Interviewer: Which surface does the binder cover? The target is a DNA-binding protein from unclassified Acidobacteriota, possibly just one domain, and the binder is an antibody Fv, numbered sequentially along each chain.

Target: MGADSREVMNIRQASQYLGVSPDTLYKYVYEEKIPAFKLGNRWKFKKTILDQWMEEKSTVGEAKSTKKRPRPARAAAAGQ

Starting design: VH: EVKLVESGGGLVQPGGSLRLACATSGFKSGPIEMSWVRQPPGKALEWLGFILSKTYGSTTEYSASVKGRFTISRDNSQSSLYLQMNTLRAEDSATYYCARQDYYPYSTFAYWGQGTLVTVSA VL: DIVMTQSPSSLAVSAGEKVTMNCKSSQSLFDEDLGDEFLAWYQQKPGQSPKLLIYWASKRFSGVPDRFTGSGSGTDFALTISSVQAEDLAVYYCKQFFGGTTFGGGTKLEIK

Predicted complex (target, then binder):
Amino acid sequence: MGADSREVMNIRQASQYLGVSPDTLYKYVYEEKIPAFKLGNRWKFKKTILDQWMEEKSTVGEAKSTKKRPRPARAAAAGQ
Amino acid sequence: EVKLVESGGGLVQPGGSLRLACATSGFKSGPIEMSWVRQPPGKALEWLGFILSKTYGSTTEYSASVKGRFTISRDNSQSSLYLQMNTLRAEDSATYYCARQDYYPYSTFAYWGQGTLVTVSA
Amino acid sequence: DIVMTQSPSSLAVSAGEKVTMNCKSSQSLFDEDLGDEFLAWYQQKPGQSPKLLIYWASKRFSGVPDRFTGSGSGTDFALTISSVQAEDLAVYYCKQFFGGTTFGGGTKLEIK
Repeated sequence: MGADSREVMNIRQASQYLGVSPDTLYKYVYEEKIPAFKLGNRWKFKKTILDQWMEEKSTVGEAKSTKKRPRPARAAAAGQ
Repeated sequence: EVKLVESGGGLVQPGGSLRLACATSGFKSGPIEMSWVRQPPGKALEWLGFILSKTYGSTTEYSASVKGRFTISRDNSQSSLYLQMNTLRAEDSATYYCARQDYYPYSTFAYWGQGTLVTVSA
Repeated sequence: DIVMTQSPSSLAVSAGEKVTMNCKSSQSLFDEDLGDEFLAWYQQKPGQSPKLLIYWASKRFSGVPDRFTGSGSGTDFALTISSVQAEDLAVYYCKQFFGGTTFGGGTKLEIK
């Protein structure tokens, strides 16, 4: 959306940014699944940290898949 | 079942120290925010401070009435909450509760312990 | 700090009567970002710990009977019990969480 992206977001702004409801985002905070900090009585979300966190989540799935077995050698028939 | 149990209350002299504990059990996940609240006999509730989980930096805040004298801490491995009370005064005599919010509704105290009584007298 | 003032300090009514108790804050508790009033009500029966009744000024917490109604906005809030029962003997506290955390002085409800 416009050029008014915030470096620090409140829960409503961060929930819109992530595409979840505010209640879902608060549940993520309570379950300790998302980076956040508390300033006074307000949970705050730093955009750059959320971006890093989202980047790490997409690459963690790829990194954990490296435990797959070596590709089995194709038993090309006797000449193979 | 979800439970909060305070302990460590008792009789202490003015200027003394006391350490309260709050044991938590029955929660699916560790509490991200725990508070201490006190109530002098026959008087109103007074919030004292909170502590966040280690994931959120173990950040604390205190009411002005106890800042500098009381310290909130927690044992991340045991989901235990502590209140270290130093330089105790007669006006610190109260029942001390630990309280915890659930993820919903936010910033309210849905769970309370039974309380532990602290009496500061000569 | 935000000052919370409750009135009356105590009242006594007969079972079945309607009661209203008031809570005023020294500043607005309306959070424009979330669109909610940052005000809660707690019930404390004799010898018991406080129990959450109402959150966000008007929402009943799970298990709270329909006779309890929270209302108000901005700086003026009320708790109404439409038909008081004997088990409602308690002190009722409002609490703000807009800036810091502050309880009101309480309203003691007695049943004649």

Designer: It covers the target helix carrying Tyr26 and Tyr30, the stretch from Glu32 to Trp43, and a patch from Asn10 to Arg12. Nothing here is measured: structures and outcomes alike are computed predictions.

Interviewer: What comes of round one, VH F27L, G30M and Y56E?

Designer: It ranks far worse than the start, with no reliable placement on the target. VH Phe27 and Gly30 have no steady contacts to lose, but Tyr56 in CDR-H2 hydrogen-bonds to the target backbone at Val29 and Ile34 and nestles against Val29, Glu32, Ala36 and Trp43. Replacing that ring with an acid near target Glu32 is the likeliest cause.

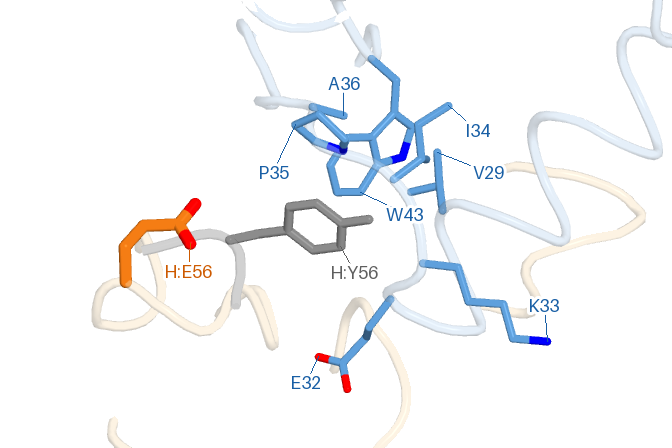
VH Y56E overlaid on the earlier pose near target Val29, Glu32, Ile34 and Trp43, with the old side chain gray, the new one orange and target residues blue. In every panel, a dashed line is a polar contact in that particular model; the text goes by what most predictions agree on, which may be fewer bonds.

Interviewer: And VH G30R with Y106F?

Designer: The ranking is about the same, so the start remains the current lead. VH Arg30 adds a salt bridge to target Glu32, without evident benefit. VH Phe106 rests against target Tyr26 as the tyrosine does, suggesting that its hydroxyl is dispensable.

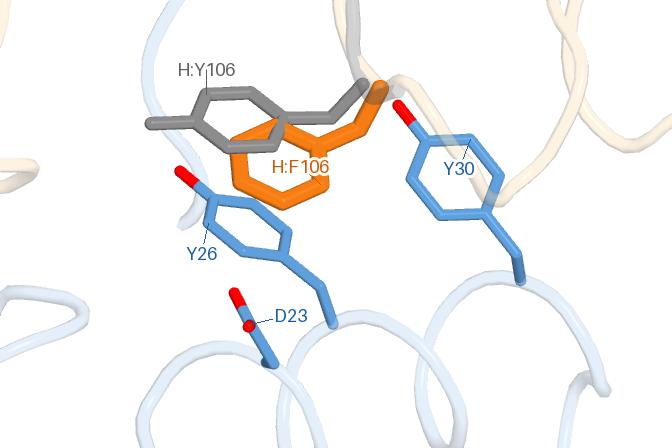
VH Y106F near target Asp23, Tyr26 and Tyr30, with the old binder overlaid on the new pose.

Interviewer: Round three tries VH E33I and T55L.

Designer: That pair ranks far worse, and the complex becomes too uncertain to read. In the current lead, VH Glu33 forms a salt bridge with target Lys38, and VH Thr55 hydrogen-bonds to target Glu32. Hydrocarbon side chains can do neither, so either loss could be responsible.

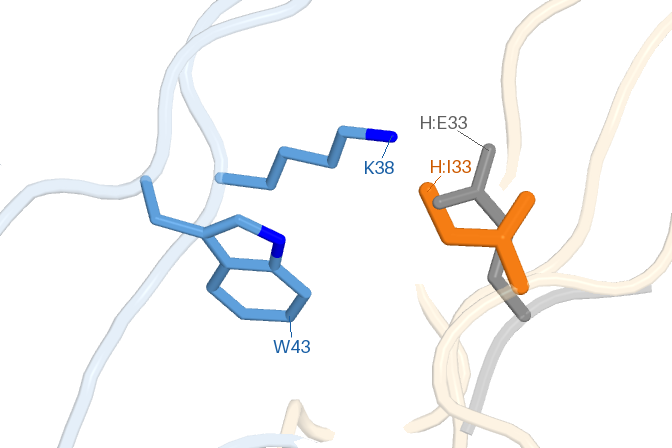
VH E33I overlaid on the earlier pose beside target Lys38 and Trp43.

Interviewer: What about VH Q101D and Y106R, in CDR-H3?

Designer: This ranks better and becomes the current lead. VH Arg106 keeps the contact with target Tyr26 and adds a salt bridge to Asp23; arginine can lie along a ring while reaching an acid. VH Asp101 grazes target Tyr26 and Tyr30, where glutamine grazes only Tyr30. Either mutation may contribute, and both carry forward.

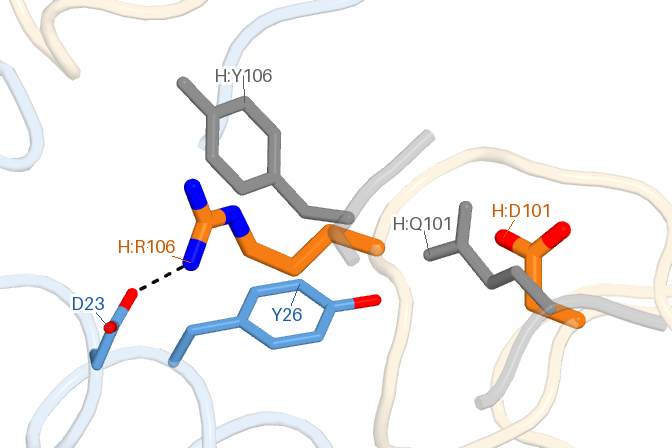
VH Y106R and Q101D with target Asp23 and Tyr26.

Interviewer: How do VL L34E and T101F fare?

Designer: They rank level with the current lead and are not kept. VL Leu34, in CDR-L1, touches target Ile11 and Pro22; glutamate keeps Ile11 and trades Pro22 for Tyr26, to which it hydrogen-bonds. VL Phe101 meets target Asn41 more fully than threonine does. VH Asp101 and Arg106 gain contacts too, so the unchanged rank has no clear explanation.

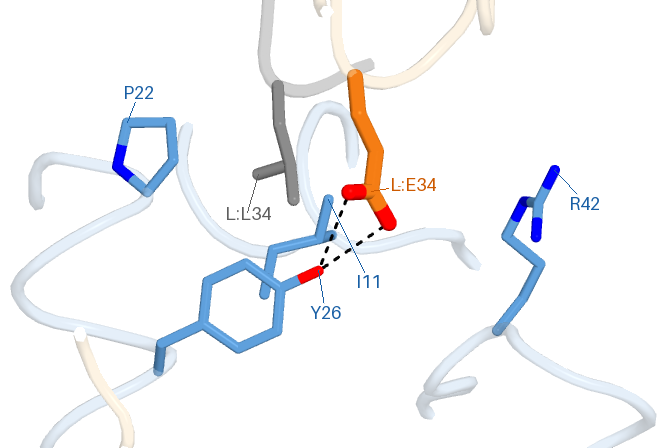
VL L34E among target Ile11, Pro22, Tyr26 and Arg42.

Interviewer: Round six pairs VH Y103N with VL F98L.

Designer: It ranks far worse. VH Tyr103 lies against target Lys27 and Tyr30, whereas the shorter asparagine only brushes Tyr30. VL position 98 loses its backbone hydrogen bond to target Arg42. VH Arg100 also lets go of target Tyr30, and VL Phe38 of target Arg42, while CDR-L1 gains other contacts. Removing the two rings seems to shift the interface.

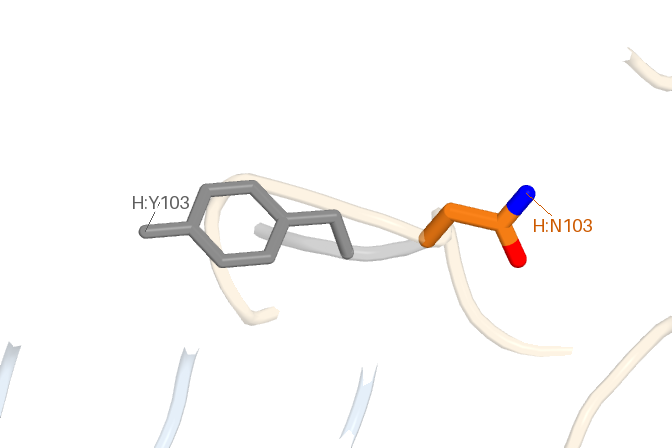
VH Y103N, with the old binder overlaid on the new pose.

Interviewer: What happens with VL L34E, F97G and F98Y?

Designer: The design ranks worse. VL Glu34 again exchanges target Pro22 for a hydrogen bond to Tyr26. In CDR-L3, Gly97 and Tyr98 preserve the backbone bonds to target Asn41 and Arg42, so the contacts explain little. Glycine may make that loop too flexible.

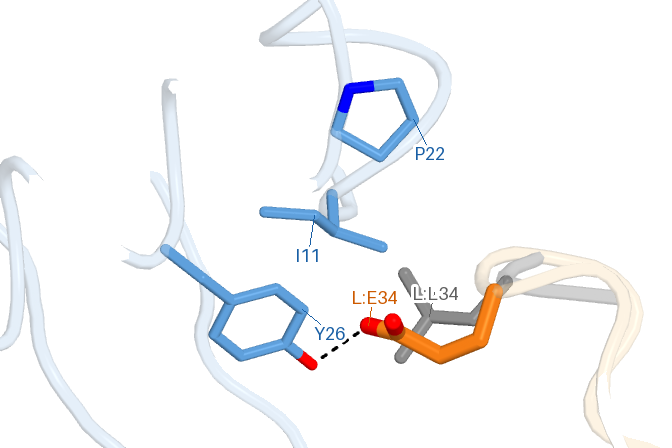
VL L34E beside target Ile11, Pro22 and Tyr26.

Interviewer: And VH Y56S with D102G?

Designer: Far worse is how they rank, and no dependable complex emerges. VH Asp102 only skims target Tyr30, so suspicion falls on VH position 56. Serine has a hydroxyl, but is probably too short to reach the target backbone or fill the space beside Trp43.

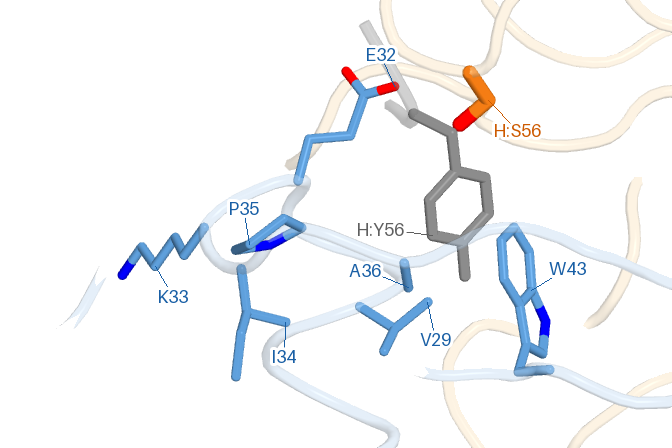
VH Y56S with target Val29, Glu32, Ile34, Ala36 and Trp43.

Interviewer: Round nine brings VH L52I and Y103F.

Designer: The rank hardly moves, and the current lead stays. VH Ile52 keeps leucine's contact with target Lys38 but loses Trp43. VH Phe103 holds target Lys27 and Tyr30 and adds Tyr26, which suggests that the ring matters more than the hydroxyl there.

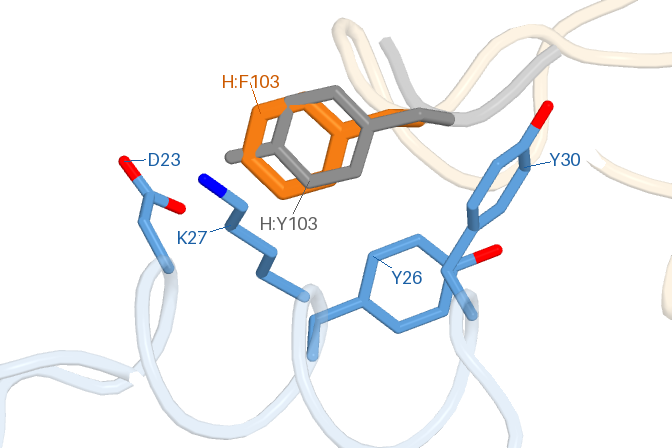
VH Y103F near target Asp23, Tyr26, Lys27 and Tyr30.

Interviewer: What of VH L52M with VL F98D?

Designer: They rank far worse, leaving the binder's position unresolved. In the current lead, VH Leu52 sits against target Lys38 and Trp43, and VL Phe98 makes a backbone bond with target Arg42. An acid near arginine sounds attractive, but the ring may support the loop's shape. The more flexible methionine could also be at fault.

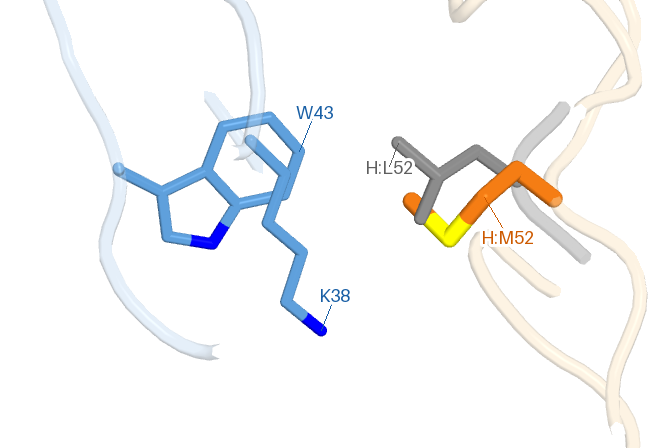
VH L52M beside target Lys38 and Trp43.

Interviewer: How about VH P31S, I32P and S107D?

Designer: The trio ranks better, and all of it enters the current lead. In CDR-H1, Ser31 lightly touches target Tyr30 and Glu32, where proline has no steady contact. VH Pro32 retains isoleucine's contacts with target Tyr30 and Trp43 but gives up Val29 and Glu32. VH Asp107 loses serine's faint touch on target Tyr26. The contacts don't explain the gain; perhaps moving the proline sets a more suitable loop shape.

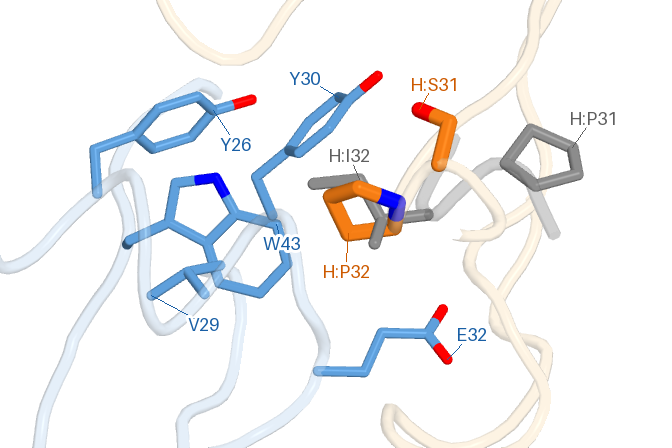
VH I32P and P31S with target Val29, Tyr30, Glu32 and Trp43.

Interviewer: Round twelve is VH P32V, D101W and Y103E.

Designer: This one ranks far worse, without a trustworthy arrangement to inspect. It removes the proline against target Tyr30 and Trp43, the hydrogen bond VH Asp101 now makes to target Tyr26, and the ring over target Lys27 and Tyr30. Tryptophan may also crowd the site, but the effects cannot be separated.

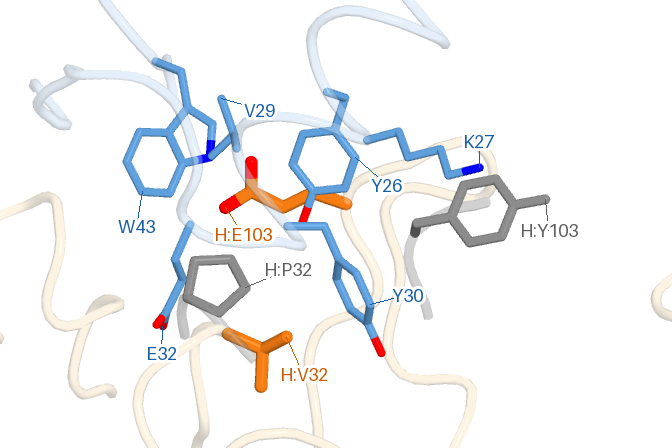
VH Y103E and P32V overlaid on the earlier pose near target Tyr26, Lys27, Tyr30 and Trp43.

Interviewer: And VH S29A, T55S and Y56L?

Designer: They also rank far worse, with no settled docking. VH Ser29 has only a glancing contact with target Tyr30, and serine at VH 55 could in principle keep threonine's bond to target Glu32. Leucine at VH 56 cannot make tyrosine's hydrogen bonds, so hydrophobic bulk alone is probably insufficient.

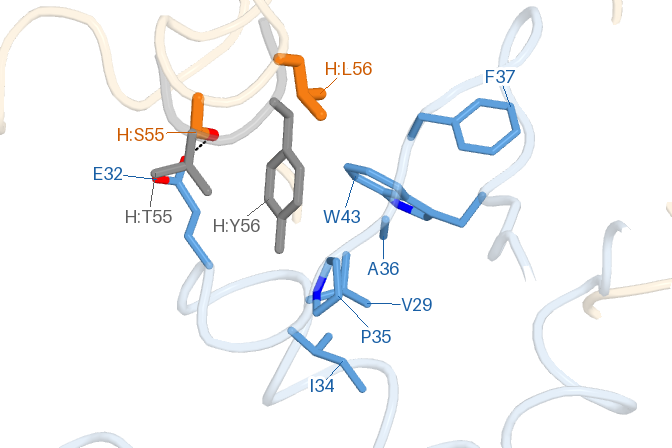
VH Y56L and T55S with target Val29, Glu32, Ile34, Ala36 and Trp43.

Interviewer: What do VH F27M, D102Y and Y103N do?

Designer: The result ranks worse. VH position 27 still has no steady contact, and 102 stays marginal. VH Asn103 keeps target Tyr30 but loses Lys27, while VL Leu34 slips off target Pro22. That again fits a preference for a ring at VH 103.

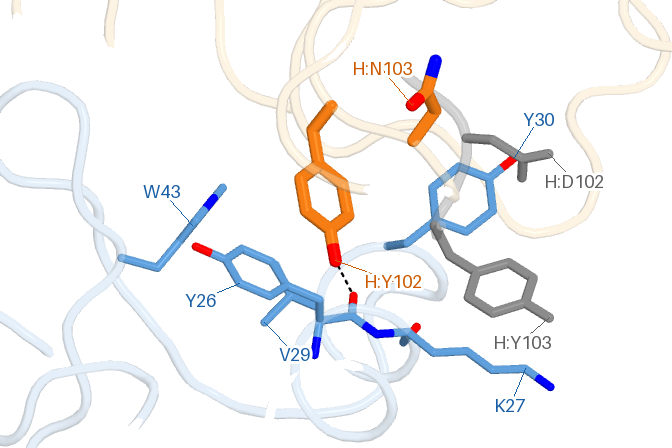
VH Y103N and D102Y near target Tyr26, Lys27 and Tyr30, with the old binder overlaid on the new pose.

Interviewer: Round fifteen tries VL F98Y and G99S.

Designer: It ranks on a par with the current lead, which stands. VL Tyr98 preserves the backbone bond to target Arg42, and VL Ser99, like glycine, just skims target Asn41. Another aromatic residue seems acceptable at 98.

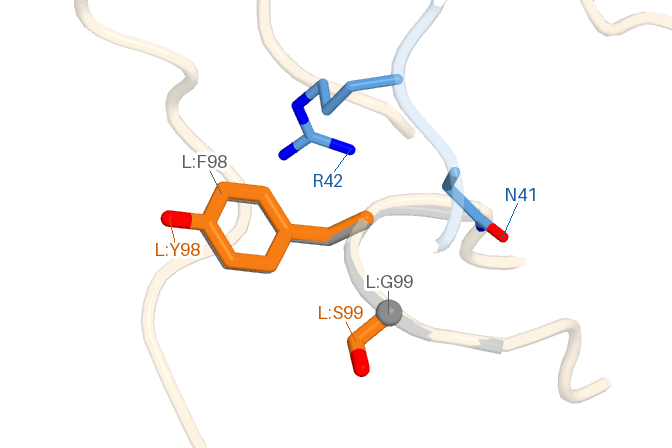
VL F98Y and G99S beside target Asn41 and Arg42.

Interviewer: And VL F97S with G99S?

Designer: Again the rank is much the same, and neither is kept. VL Ser97 maintains the backbone bond to target Asn41, and Ser99 stays peripheral. VH Ser29 and Asp101 gain contacts with the target helix, while CDR-L1 loses some with target Asn10, Ile11 and Pro22. The ring at VL 97 appears optional, which points toward glycine itself as the trouble in round seven.

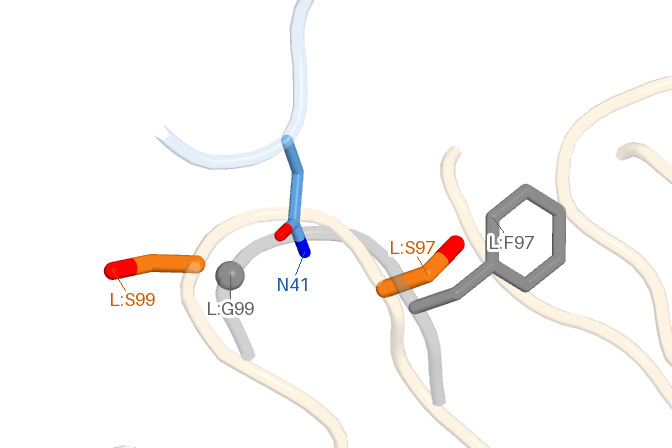
VL F97S and G99S beside target Asn41.

Interviewer: Which design is best overall?

Designer: The one from round eleven, carrying VH P31S, I32P, Q101D, Y106R and S107D. It ranks far better than the start, and its predicted interface is moderately confident.

Final design: VH: EVKLVESGGGLVQPGGSLRLACATSGFKSGSPEMSWVRQPPGKALEWLGFILSKTYGSTTEYSASVKGRFTISRDNSQSSLYLQMNTLRAEDSATYYCARDDYYPRDTFAYWGQGTLVTVSA VL: DIVMTQSPSSLAVSAGEKVTMNCKSSQSLFDEDLGDEFLAWYQQKPGQSPKLLIYWASKRFSGVPDRFTGSGSGTDFALTISSVQAEDLAVYYCKQFFGGTTFGGGTKLEIK

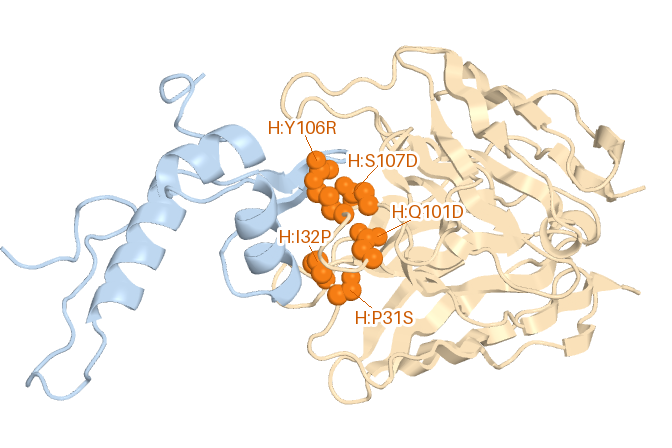
The whole final complex, with the target pale blue, the binder pale orange and side chains that differ from the start as orange spheres.

Interviewer: So what does this target want from a binder?

Designer: The mutations come in groups, so each preference is an inference. The predictions favor tyrosine at VH 56, offering both a ring and a hydroxyl, and an aromatic residue at VH 103 over target Lys27 and Tyr30. They favor keeping an acid at VH 33 for target Lys38, a branched hydrophobe at VH 52, and hydroxyls at VH 53 and 55 for target Glu32.

VH Ser31, Pro32 and Asp107 are favored together, as are VH Asp101 and Arg106 beside target Tyr26, although the salt bridge to Asp23 is absent from the final model. In VL, Asp31 pairs with target Arg42, and CDR-L3 makes backbone bonds to target Asn41 and Arg42, apparently best with an aromatic residue at 98.

The changes to avoid are stripping the rings from VH 56, VH 103 or VL 98, making VH 33 and 55 both hydrophobic, and probably putting glycine at VL 97.